Mutating an antibody against a Marchantia SKP1 component protein

The target is the SKP1 component POZ domain-containing protein from Marchantia polymorpha.

Target sequence: MDTEYTLKSGDGKMFEVGMEVVSHCQLLQFVIEDTCSSLIPTPMVNGETLRDFIKLAKAMDSHPEICKEYLLNVDLPILVQLIAAADYLICTKFLELAVKVANDRVSEESCLDMLNKHLSPSRSGHYANILVEMRSMKV

Starting antibody Fv, numbered sequentially along each chain: VH: QVQLQQSGPELVRPGASVKMSCKASGYNLTALDMHWVKQRPGQALEWIGMIDPYNGKATLNQKFRGKATLNVDKSSNTAYMQLSSLTSEDSAVYYCARDLIPIDYWGQGTTLTVSS VL: DIQMTQSPASLSASVGETVTITCRASENVDRYLTWYQQKQGKSPQLLVYNAYRLAEGVPSRFSGSGSGTQFSLKINSLQPEDFGGYFCQHDYYKGWTFGGGTKLEVK

This is the structural model for those sequences.
Amino acid sequence: MDTEYTLKSGDGKMFEVGMEVVSHCQLLQFVIEDTCSSLIPTPMVNGETLRDFIKLAKAMDSHPEICKEYLLNVDLPILVQLIAAADYLICTKFLELAVKVANDRVSEESCLDMLNKHLSPSRSGHYANILVEMRSMKV
Amino acid sequence: QVQLQQSGPELVRPGASVKMSCKASGYNLTALDMHWVKQRPGQALEWIGMIDPYNGKATLNQKFRGKATLNVDKSSNTAYMQLSSLTSEDSAVYYCARDLIPIDYWGQGTTLTVSS
Amino acid sequence: DIQMTQSPASLSASVGETVTITCRASENVDRYLTWYQQKQGKSPQLLVYNAYRLAEGVPSRFSGSGSGTQFSLKINSLQPEDFGGYFCQHDYYKGWTFGGGTKLEVK
């Protein structure tokens, strides 16, 4: 049976999603298993960010190039909010794509500054290390 | 290249039902939401609803609940819309359109004429 | 449902003029406002998304602006191919709604 879930944003907006979104997000899967609830609060993600996240997650497996193009063209604060949302929801595939796009758009130092402003210190340090490793592998 | 090929014109009597098709090529239908839109001659576009082809879940405009039914056939890469209990108010061009953040491609339209 | 009010309903202009079409949402839609062009007898085509982003292949004489509830589409230096219909649409949440449309006709 196809099951529908409702994500509630931090500002109270409601979004209907199915497994095509939930499958990307370990936090959502964990909450569903623990609570058996079809309503899942996401208080750390506002409605604007959740709307973009849902659409990108739906397209990410089949059209990663379109997701990359969208992320290249959004304002940087919006991209950072999407990175923070992917980190919060534990959406590894989305997060890796978004961090790679951030690295392509700005210098490594500017990317680290944005991550430090908007993510926890342990999470931004983790992504900073990934960016450094990606640069060394290009040699 | 992406194409949305819609079925041909329909001429039907009041009270009948009609089923229209929208065949996708150049991409996998199950990846993206499919929307259906009505346009009466000389009038604005009206959103009928959308279907998430991954799970087959349809979301309809309240005005079209009981009127429209949306389905997909994953094996033929084709979306379908059925309209029931037809009246002259249902005479319009109907479009399918894919949502690739945002809607980036529309089918050519299917003309429905309901006359006695 | 979020209602979209588009104005003007029709507009006459000459080649080379600059025109502006507006769209108002009954509720905040943030930046999720899309503009389409529809030539007579044809399907709609994407012009602008996210209020201000031009779709691929759209000439730079088109520009979109606004956020929240008030949006505009501006066409600088009209060309013969720009005459036709224009629609706004939101895709934020609560389903989709379209504006009533604007017919842009040659004077």
């Amino acid at each position: 049976m196809d099951t529908e879930y409702t994500l509630k944003s931090g500002d109270g907006k409601m979004f209907e999603v199915g497994m095509e979104v939930v499958s990307h997000c370990q936090l959502l899967q964990f909450v569903i298993e623990d609570t058996c609830s079809s309503l899942i609060p996401t208080p750390m993600v506002n409605g604007e960010t959740l709307r973009d996240f849902i659409k990108l997650a739906k397209a990410m497996d089949s059209h990663p190039e379109i997701c990359k193009e969208y992320l290249l063209n959004v304002d940087l604060p919006i991209l950072v909010q999407l990175i923070a949302a992917a980190d919060y929801l534990i959406c590894t595939k989305f997060l890796e794509l978004a961090v790679k796009v951030a690295n392509d758009r700005v210098s490594e130092e500017s990317c680290l500054d944005m991550l430090n402003k908007h993510l926890s210190p342990s999470r931004s340090g983790h992504y900073a290390n990934i960016l450094v490793e990606m640069r060394s592998m290009k040699v | 290249q992406v194409q949305l090929q819609q079925s041909g014109p329909e001429l039907v009597r009041p009270g009948a039902s009609v089923k229209m098709s929208c065949k996708a090529s150049g991409y996998n239908l199950t990846a993206l939401d499919m929307h259906w839109v009505k346009q009466r001659p000389g009038q604005a576009l009206e959103w009928i609803g959308m279907i998430d082809p991954y799970n087959g879940k349809a979301t309809l405009n309240q005005k079209f609940r009981g009127k429209a039914t949306l389905n997909v056939d994953k094996s033929s890469n084709t979306a379908y819309m059925q309209l029931s209990s037809l009246t002259s108010e249902d005479s319009a061009v109907y479009y399918c359109a894919r949502d690739l953040i945002p809607i980036d491609y529309w089918g050519q339209g299917t003309t429905l004429t309901v006359s006695s | 449902d979020i209602q979209m009010t588009q104005s003007p309903a029709s507009l006459s202009a000459s080649v080379g003029e600059t025109v502006t079409i507006t769209c108002r949402a009954s509720e905040n839609v943030d930046r999720y406002l899309t503009w389409y062009q529809q030539k007579q007898g044809k399907s709609p085509q994407l012009l602008v998304y996210n209020a201000y982003r031009l779709a691929e292949g759209v000439p730079s004489r088109f520009s979109g602006s606004g956020s929240g509830t008030q949006f505009s589409l501006k066409i600088n230096s009209l060309q013969p191919e720009d005459f036709g219909g224009y629609f706004c649409q939101h895709d934020y949440y609560k389903g989709w709604t379209f504006g009533g449309g604007t017919k842009l006709e040659v004077k």

Every structure and binding effect here comes from computer prediction, and none is measured.

1. What does light-chain D91S do in CDR-L3, where the aspartate forms salt bridges with target R51 and K55? Result: A predicted loss, so the starting design remains the baseline. Serine hydrogen-bonds to R51, but both bridges disappear. This basic patch probably needs a negatively charged partner.

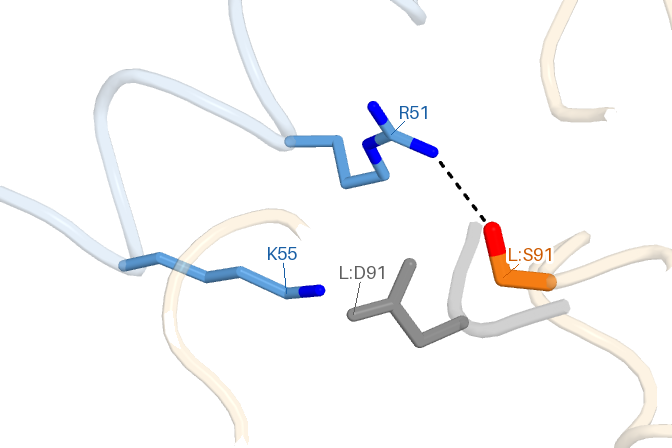
Light-chain D91S beside target R51 and K55, with the old side chain in gray, the new one in orange and target residues in blue. Only one of the repeated predictions is pictured each time, with dashes for its possible hydrogen bonds; the text counts only contacts that most of the models share.

2. How does heavy-chain N28T + light-chain R53I fare? N28, in CDR-H1, has no stable contact, while R53, in CDR-L2, hydrogen-bonds to the backbone of target N73 and pairs with target D75. Result: A predicted gain makes this variant the baseline. I53 rests against N73 without the polar bonds, and T28 finds no steady partner. A compact nonpolar side chain may suit this target loop, though neither mutation is tested alone.

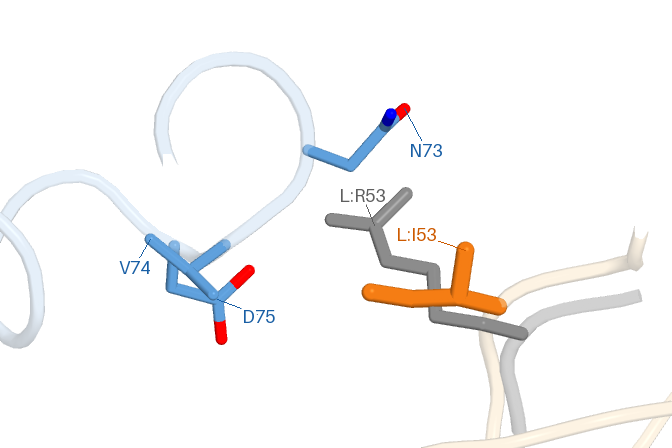
Light-chain R53I with target N73, V74 and D75.

3. What follows from heavy-chain I101F + light-chain Y52G? I101, in CDR-H3, lies against target K55, L56 and Y70, and Y52, in CDR-L2, hydrogen-bonds to target D75. Result: The pair brings a predicted loss and is dropped. F101 additionally reaches target A59 and I66, but glycine gives up the D75 bond, and light-chain Y49 and N50 stop packing against Y70. The ring may crowd its neighbors, the missing bond may matter, or both.

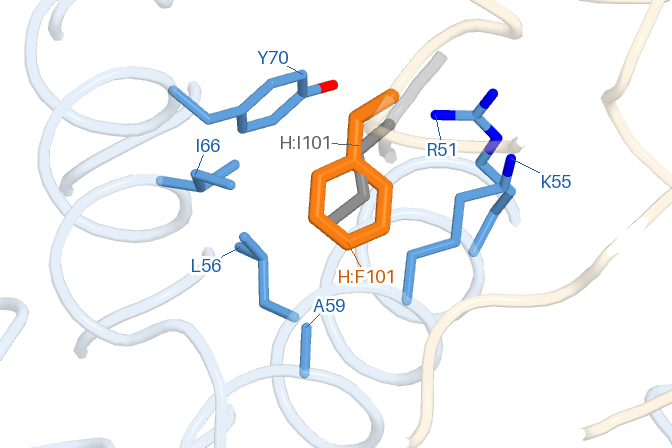
Heavy-chain I101F among target K55, L56, A59, I66 and Y70.

4. What about heavy-chain L100F, at a CDR-H3 leucine touching target H63 and I66? Result: Predicted binding is essentially unchanged, and the baseline keeps leucine. Phenylalanine meets target A59, I66 and C67 but leaves H63, possibly an even trade.

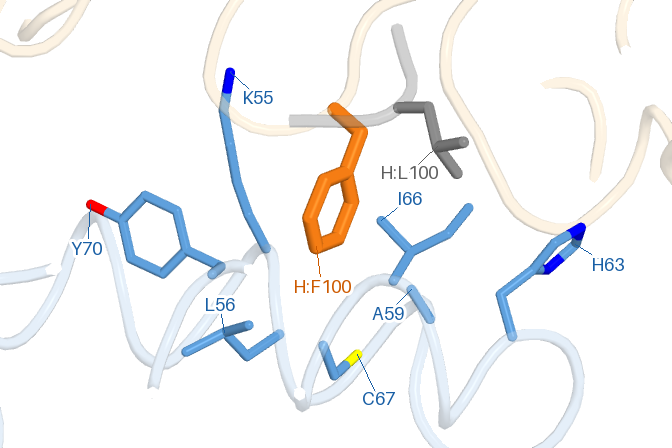
Heavy-chain L100F near target A59, H63, I66 and C67.

5. How does heavy-chain A31Y+N55Y compare? A31, in CDR-H1, only grazes target K58, S62 and H63, while N55, in CDR-H2, touches target D2. Result: A predicted loss, and neither is kept. Y31 leans on S62, and Y55 covers target D2, M19 and E20, with a hydrogen bond to the E20 backbone. These added contacts do not explain the loss.

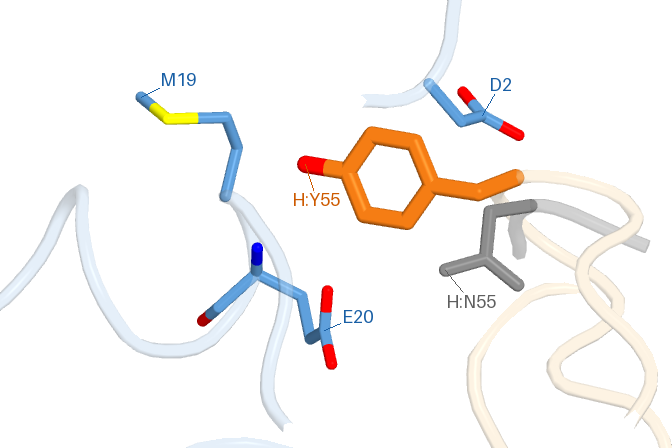
Heavy-chain N55Y with target D2, M19 and E20.

6. What happens with light-chain D30R+Y92R? D30, in CDR-L1, sits against the like-charged target E48, and Y92, in CDR-L3, lies across target K13, G47, E48 and R51. Result: A large predicted loss rules the pair out. The complex cannot be modelled reliably, so the new contacts are unknown. One possibility is that R92 sacrifices ring packing while bringing positive charge close to K13 and R51.

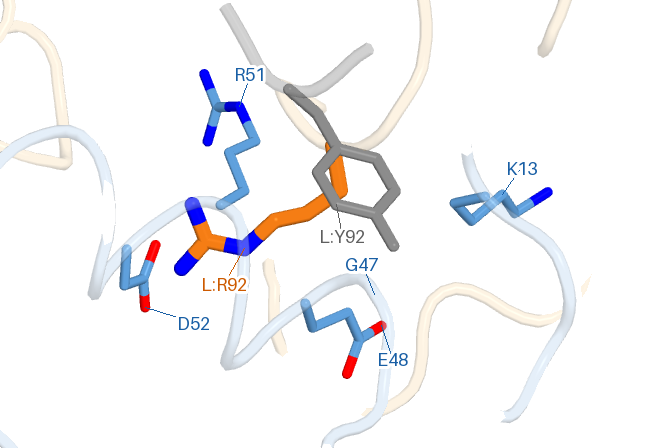
Light-chain Y92R among target K13, G47, E48 and R51.

7. What is the effect of heavy-chain D33N + light-chain I53A? D33, in CDR-H1, forms a salt bridge with target K58, and I53 touches target N73. Result: The baseline stands, as this variant shows a predicted loss. N33 merely brushes K58, and A53 no longer holds N73. Losing either the charge pair or the nonpolar contact could be responsible.

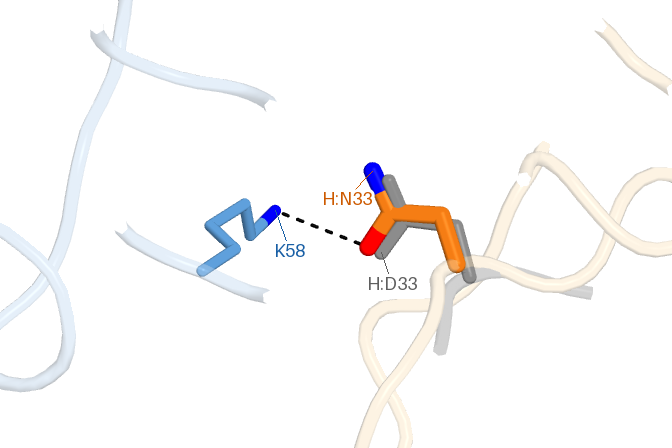
Heavy-chain D33N beside target K58.

8. Where does heavy-chain I101Y + light-chain N50F lead? I101 contacts target K55, L56 and Y70, and N50, in CDR-L2, both touches and hydrogen-bonds to that same Y70. Result: The predicted loss is large, and both mutations are discarded. There is no trustworthy model of the contacts, but two new rings around Y70 may exceed the available room, and F50 lacks the amide for hydrogen bonding.

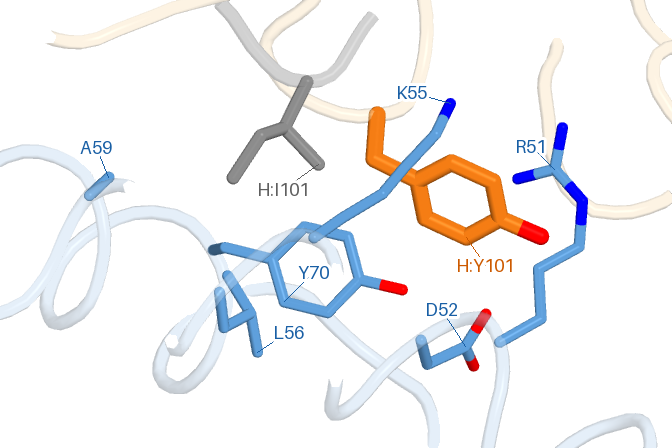
Heavy-chain I101Y near target D52, K55, L56 and Y70.

9. What does heavy-chain L100F + light-chain Y52H bring? L100 touches target H63 and I66, and Y52 hydrogen-bonds to target D75. Result: A predicted gain, and both enter the baseline. H52 preserves the D75 bond, while F100 nestles among target L56, A59, I66, C67 and Y70, a largely hydrophobic helical surface. Since L100F alone is neutral in variant 4, the benefit probably comes from histidine or from the combination.

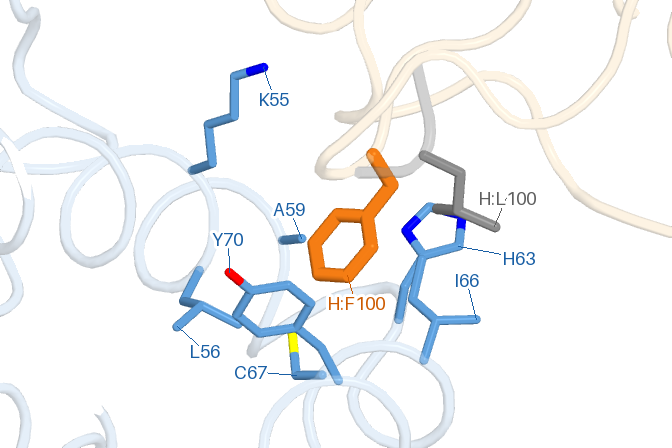
Heavy-chain L100F among target L56, A59, I66, C67 and Y70.

10. What does light-chain Y49L do at a framework position whose ring rests against target Y70? Result: It causes a large predicted loss, so tyrosine stays. Leucine makes no lasting target contact, probably because it lacks the ring's reach and flat face. A framework residue can thus be an important part of the modelled interface.

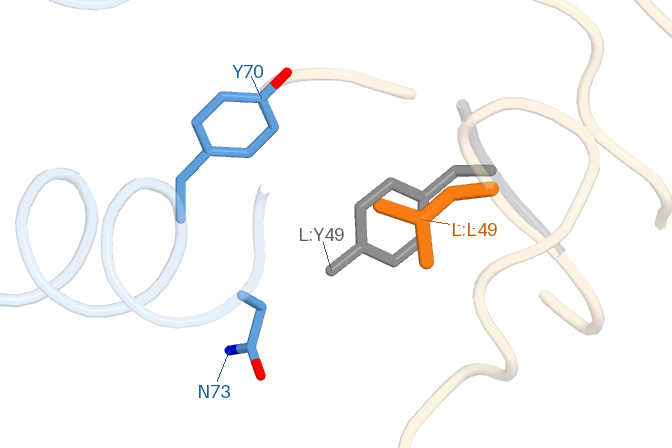
Light-chain Y49L with target Y70 and N73.

11. How does heavy-chain L32F fare in CDR-H1, where leucine contacts target H63 and I66? Result: This variant yields a predicted gain and becomes the baseline. F32 retains both contacts and adds target A59, while light-chain Y92 picks up a hydrogen bond to target E48. The larger ring likely fills spare room along the surface that heavy-chain F100 also covers.

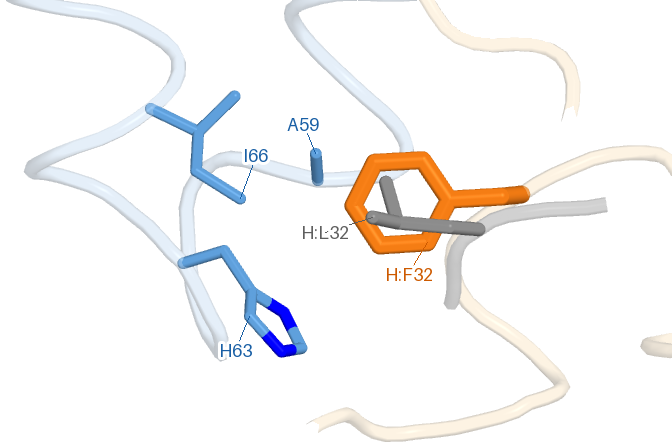
Heavy-chain L32F beside target A59, H63 and I66.

12. What comes of heavy-chain D33P+F100Y? D33 pairs with target K58, and F100 sits among target L56, A59, I66, C67 and Y70. Result: A large predicted loss leaves the baseline as it is. No dependable binding geometry emerges. Proline removes the charge and may distort the loop, while tyrosine may push a hydroxyl into nonpolar surroundings; their effects cannot be separated.

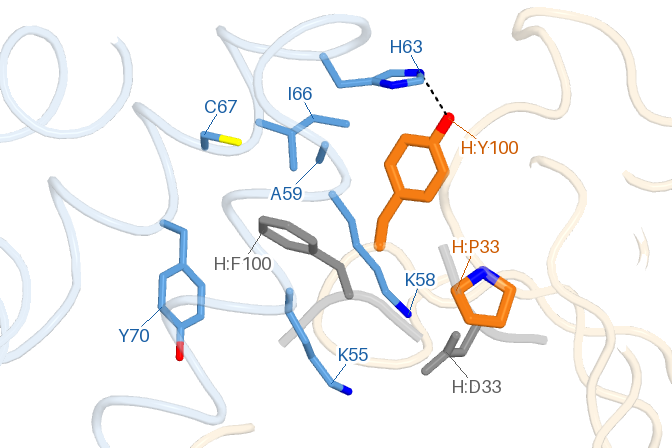
Heavy-chain D33P+F100Y with target K58, A59, I66, C67 and Y70.

13. What about heavy-chain D99E+F100V in CDR-H3? D99 forms a salt bridge with target K55, and F100 spans target L56, A59, I66, C67 and Y70. Result: The variant is set aside after a predicted loss. E99 maintains the bridge, but V100 reaches only I66. Reduced hydrophobic contact is the likelier cause, although the longer acid may contribute.

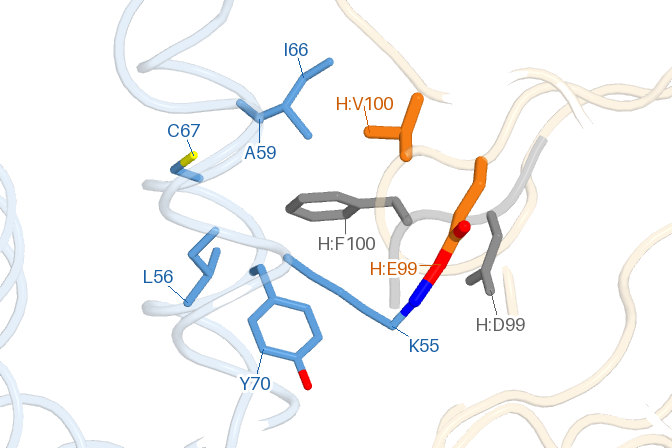
Heavy-chain D99E+F100V near target K55, L56, I66 and Y70.

14. How does light-chain D30N+Y32F compare in CDR-L1? D30 lies near target E48, while Y32 hydrogen-bonds to the E48 backbone and touches target E48, R51 and D52. Result: No appreciable change is predicted, and neither is adopted. F32 keeps the packing without the bond, and N30 only skims E48. The ring seems more important than its hydroxyl, unless relief of charge repulsion masks a cost.

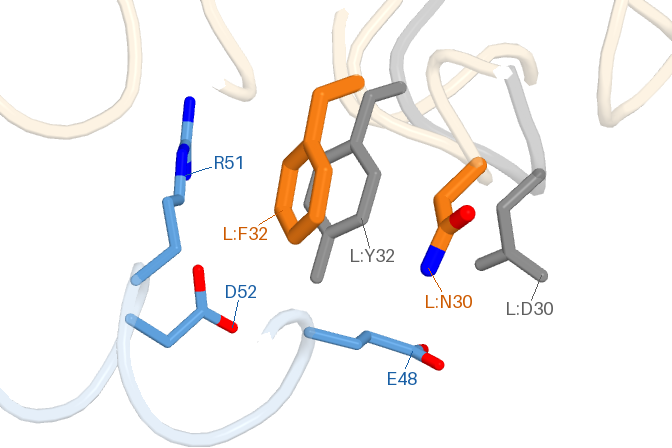
Light-chain D30N+Y32F with target E48, R51 and D52.

15. What happens with heavy-chain I101S, where isoleucine lies against target D52, K55, L56 and Y70? Result: A large predicted loss, so isoleucine is retained. Serine hydrogen-bonds to target R51 and still touches K55, but the other contacts vanish, and light-chain Y49 also parts from Y70. A polar bond apparently cannot replace this nonpolar bulk.

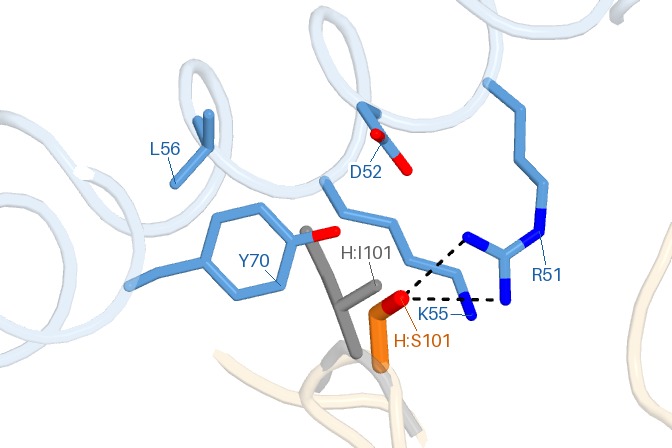
Heavy-chain I101S among target R51, D52, K55, L56 and Y70.

16. What does light-chain D30S do, given that the aspartate sits near the negative charge of target E48? Result: Predicted binding stays about level, and the baseline keeps D30. Serine touches and hydrogen-bonds to E48, while the bond from light-chain Y92 shifts to the E48 backbone. Together with variant 14, this suggests that the repulsion costs little.

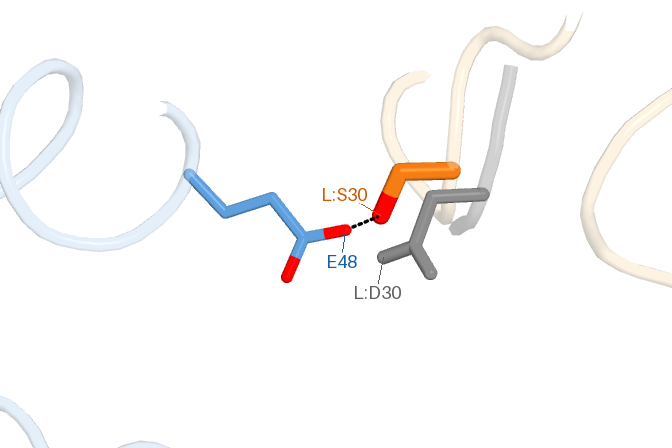
Light-chain D30S beside target E48.

The best design overall is variant 11, which carries heavy-chain N28T+L32F+L100F and light-chain Y52H+R53I. It shows a large predicted gain over the start, and its interface is modelled with confidence.

Final sequence: VH: QVQLQQSGPELVRPGASVKMSCKASGYTLTAFDMHWVKQRPGQALEWIGMIDPYNGKATLNQKFRGKATLNVDKSSNTAYMQLSSLTSEDSAVYYCARDFIPIDYWGQGTTLTVSS VL: DIQMTQSPASLSASVGETVTITCRASENVDRYLTWYQQKQGKSPQLLVYNAHILAEGVPSRFSGSGSGTQFSLKINSLQPEDFGGYFCQHDYYKGWTFGGGTKLEVK

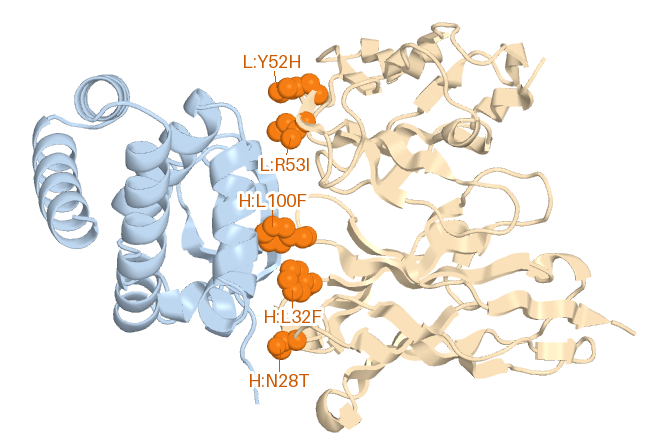
The whole final complex, with the target in pale blue, the binder in pale orange and side chains that differ from the start as orange spheres.

What does this target want from a binder? The predictions favor well-fitted nonpolar side chains against target L56, A59, I66, C67 and Y70. That means phenylalanine at heavy-chain 32 and 100, isoleucine at heavy-chain 101 and tyrosine at light-chain 49. Single mutations support F32, I101 and Y49, whereas F100 brings a gain only alongside light-chain H52.

They also favor acids facing the target's basic helical residues: light-chain D91 for R51 and K55, heavy-chain D99 for K55, and heavy-chain D33 for K58, although only D91 is tested alone. The preferred designs meet target D75 with a hydrogen-bonding side chain at light-chain 52 and target N73 with isoleucine at light-chain 53, and keep rings at light-chain 32 and 92 near target E48. Light-chain 30 tolerates small polar residues.

The predictions argue against neutralizing the salt-bridging acids or shrinking the central nonpolar side chains. Paired mutations also caution against rings at heavy-chain 101 and arginines at light-chain 30 and 92. Extra contacts alone do not ensure a predicted gain.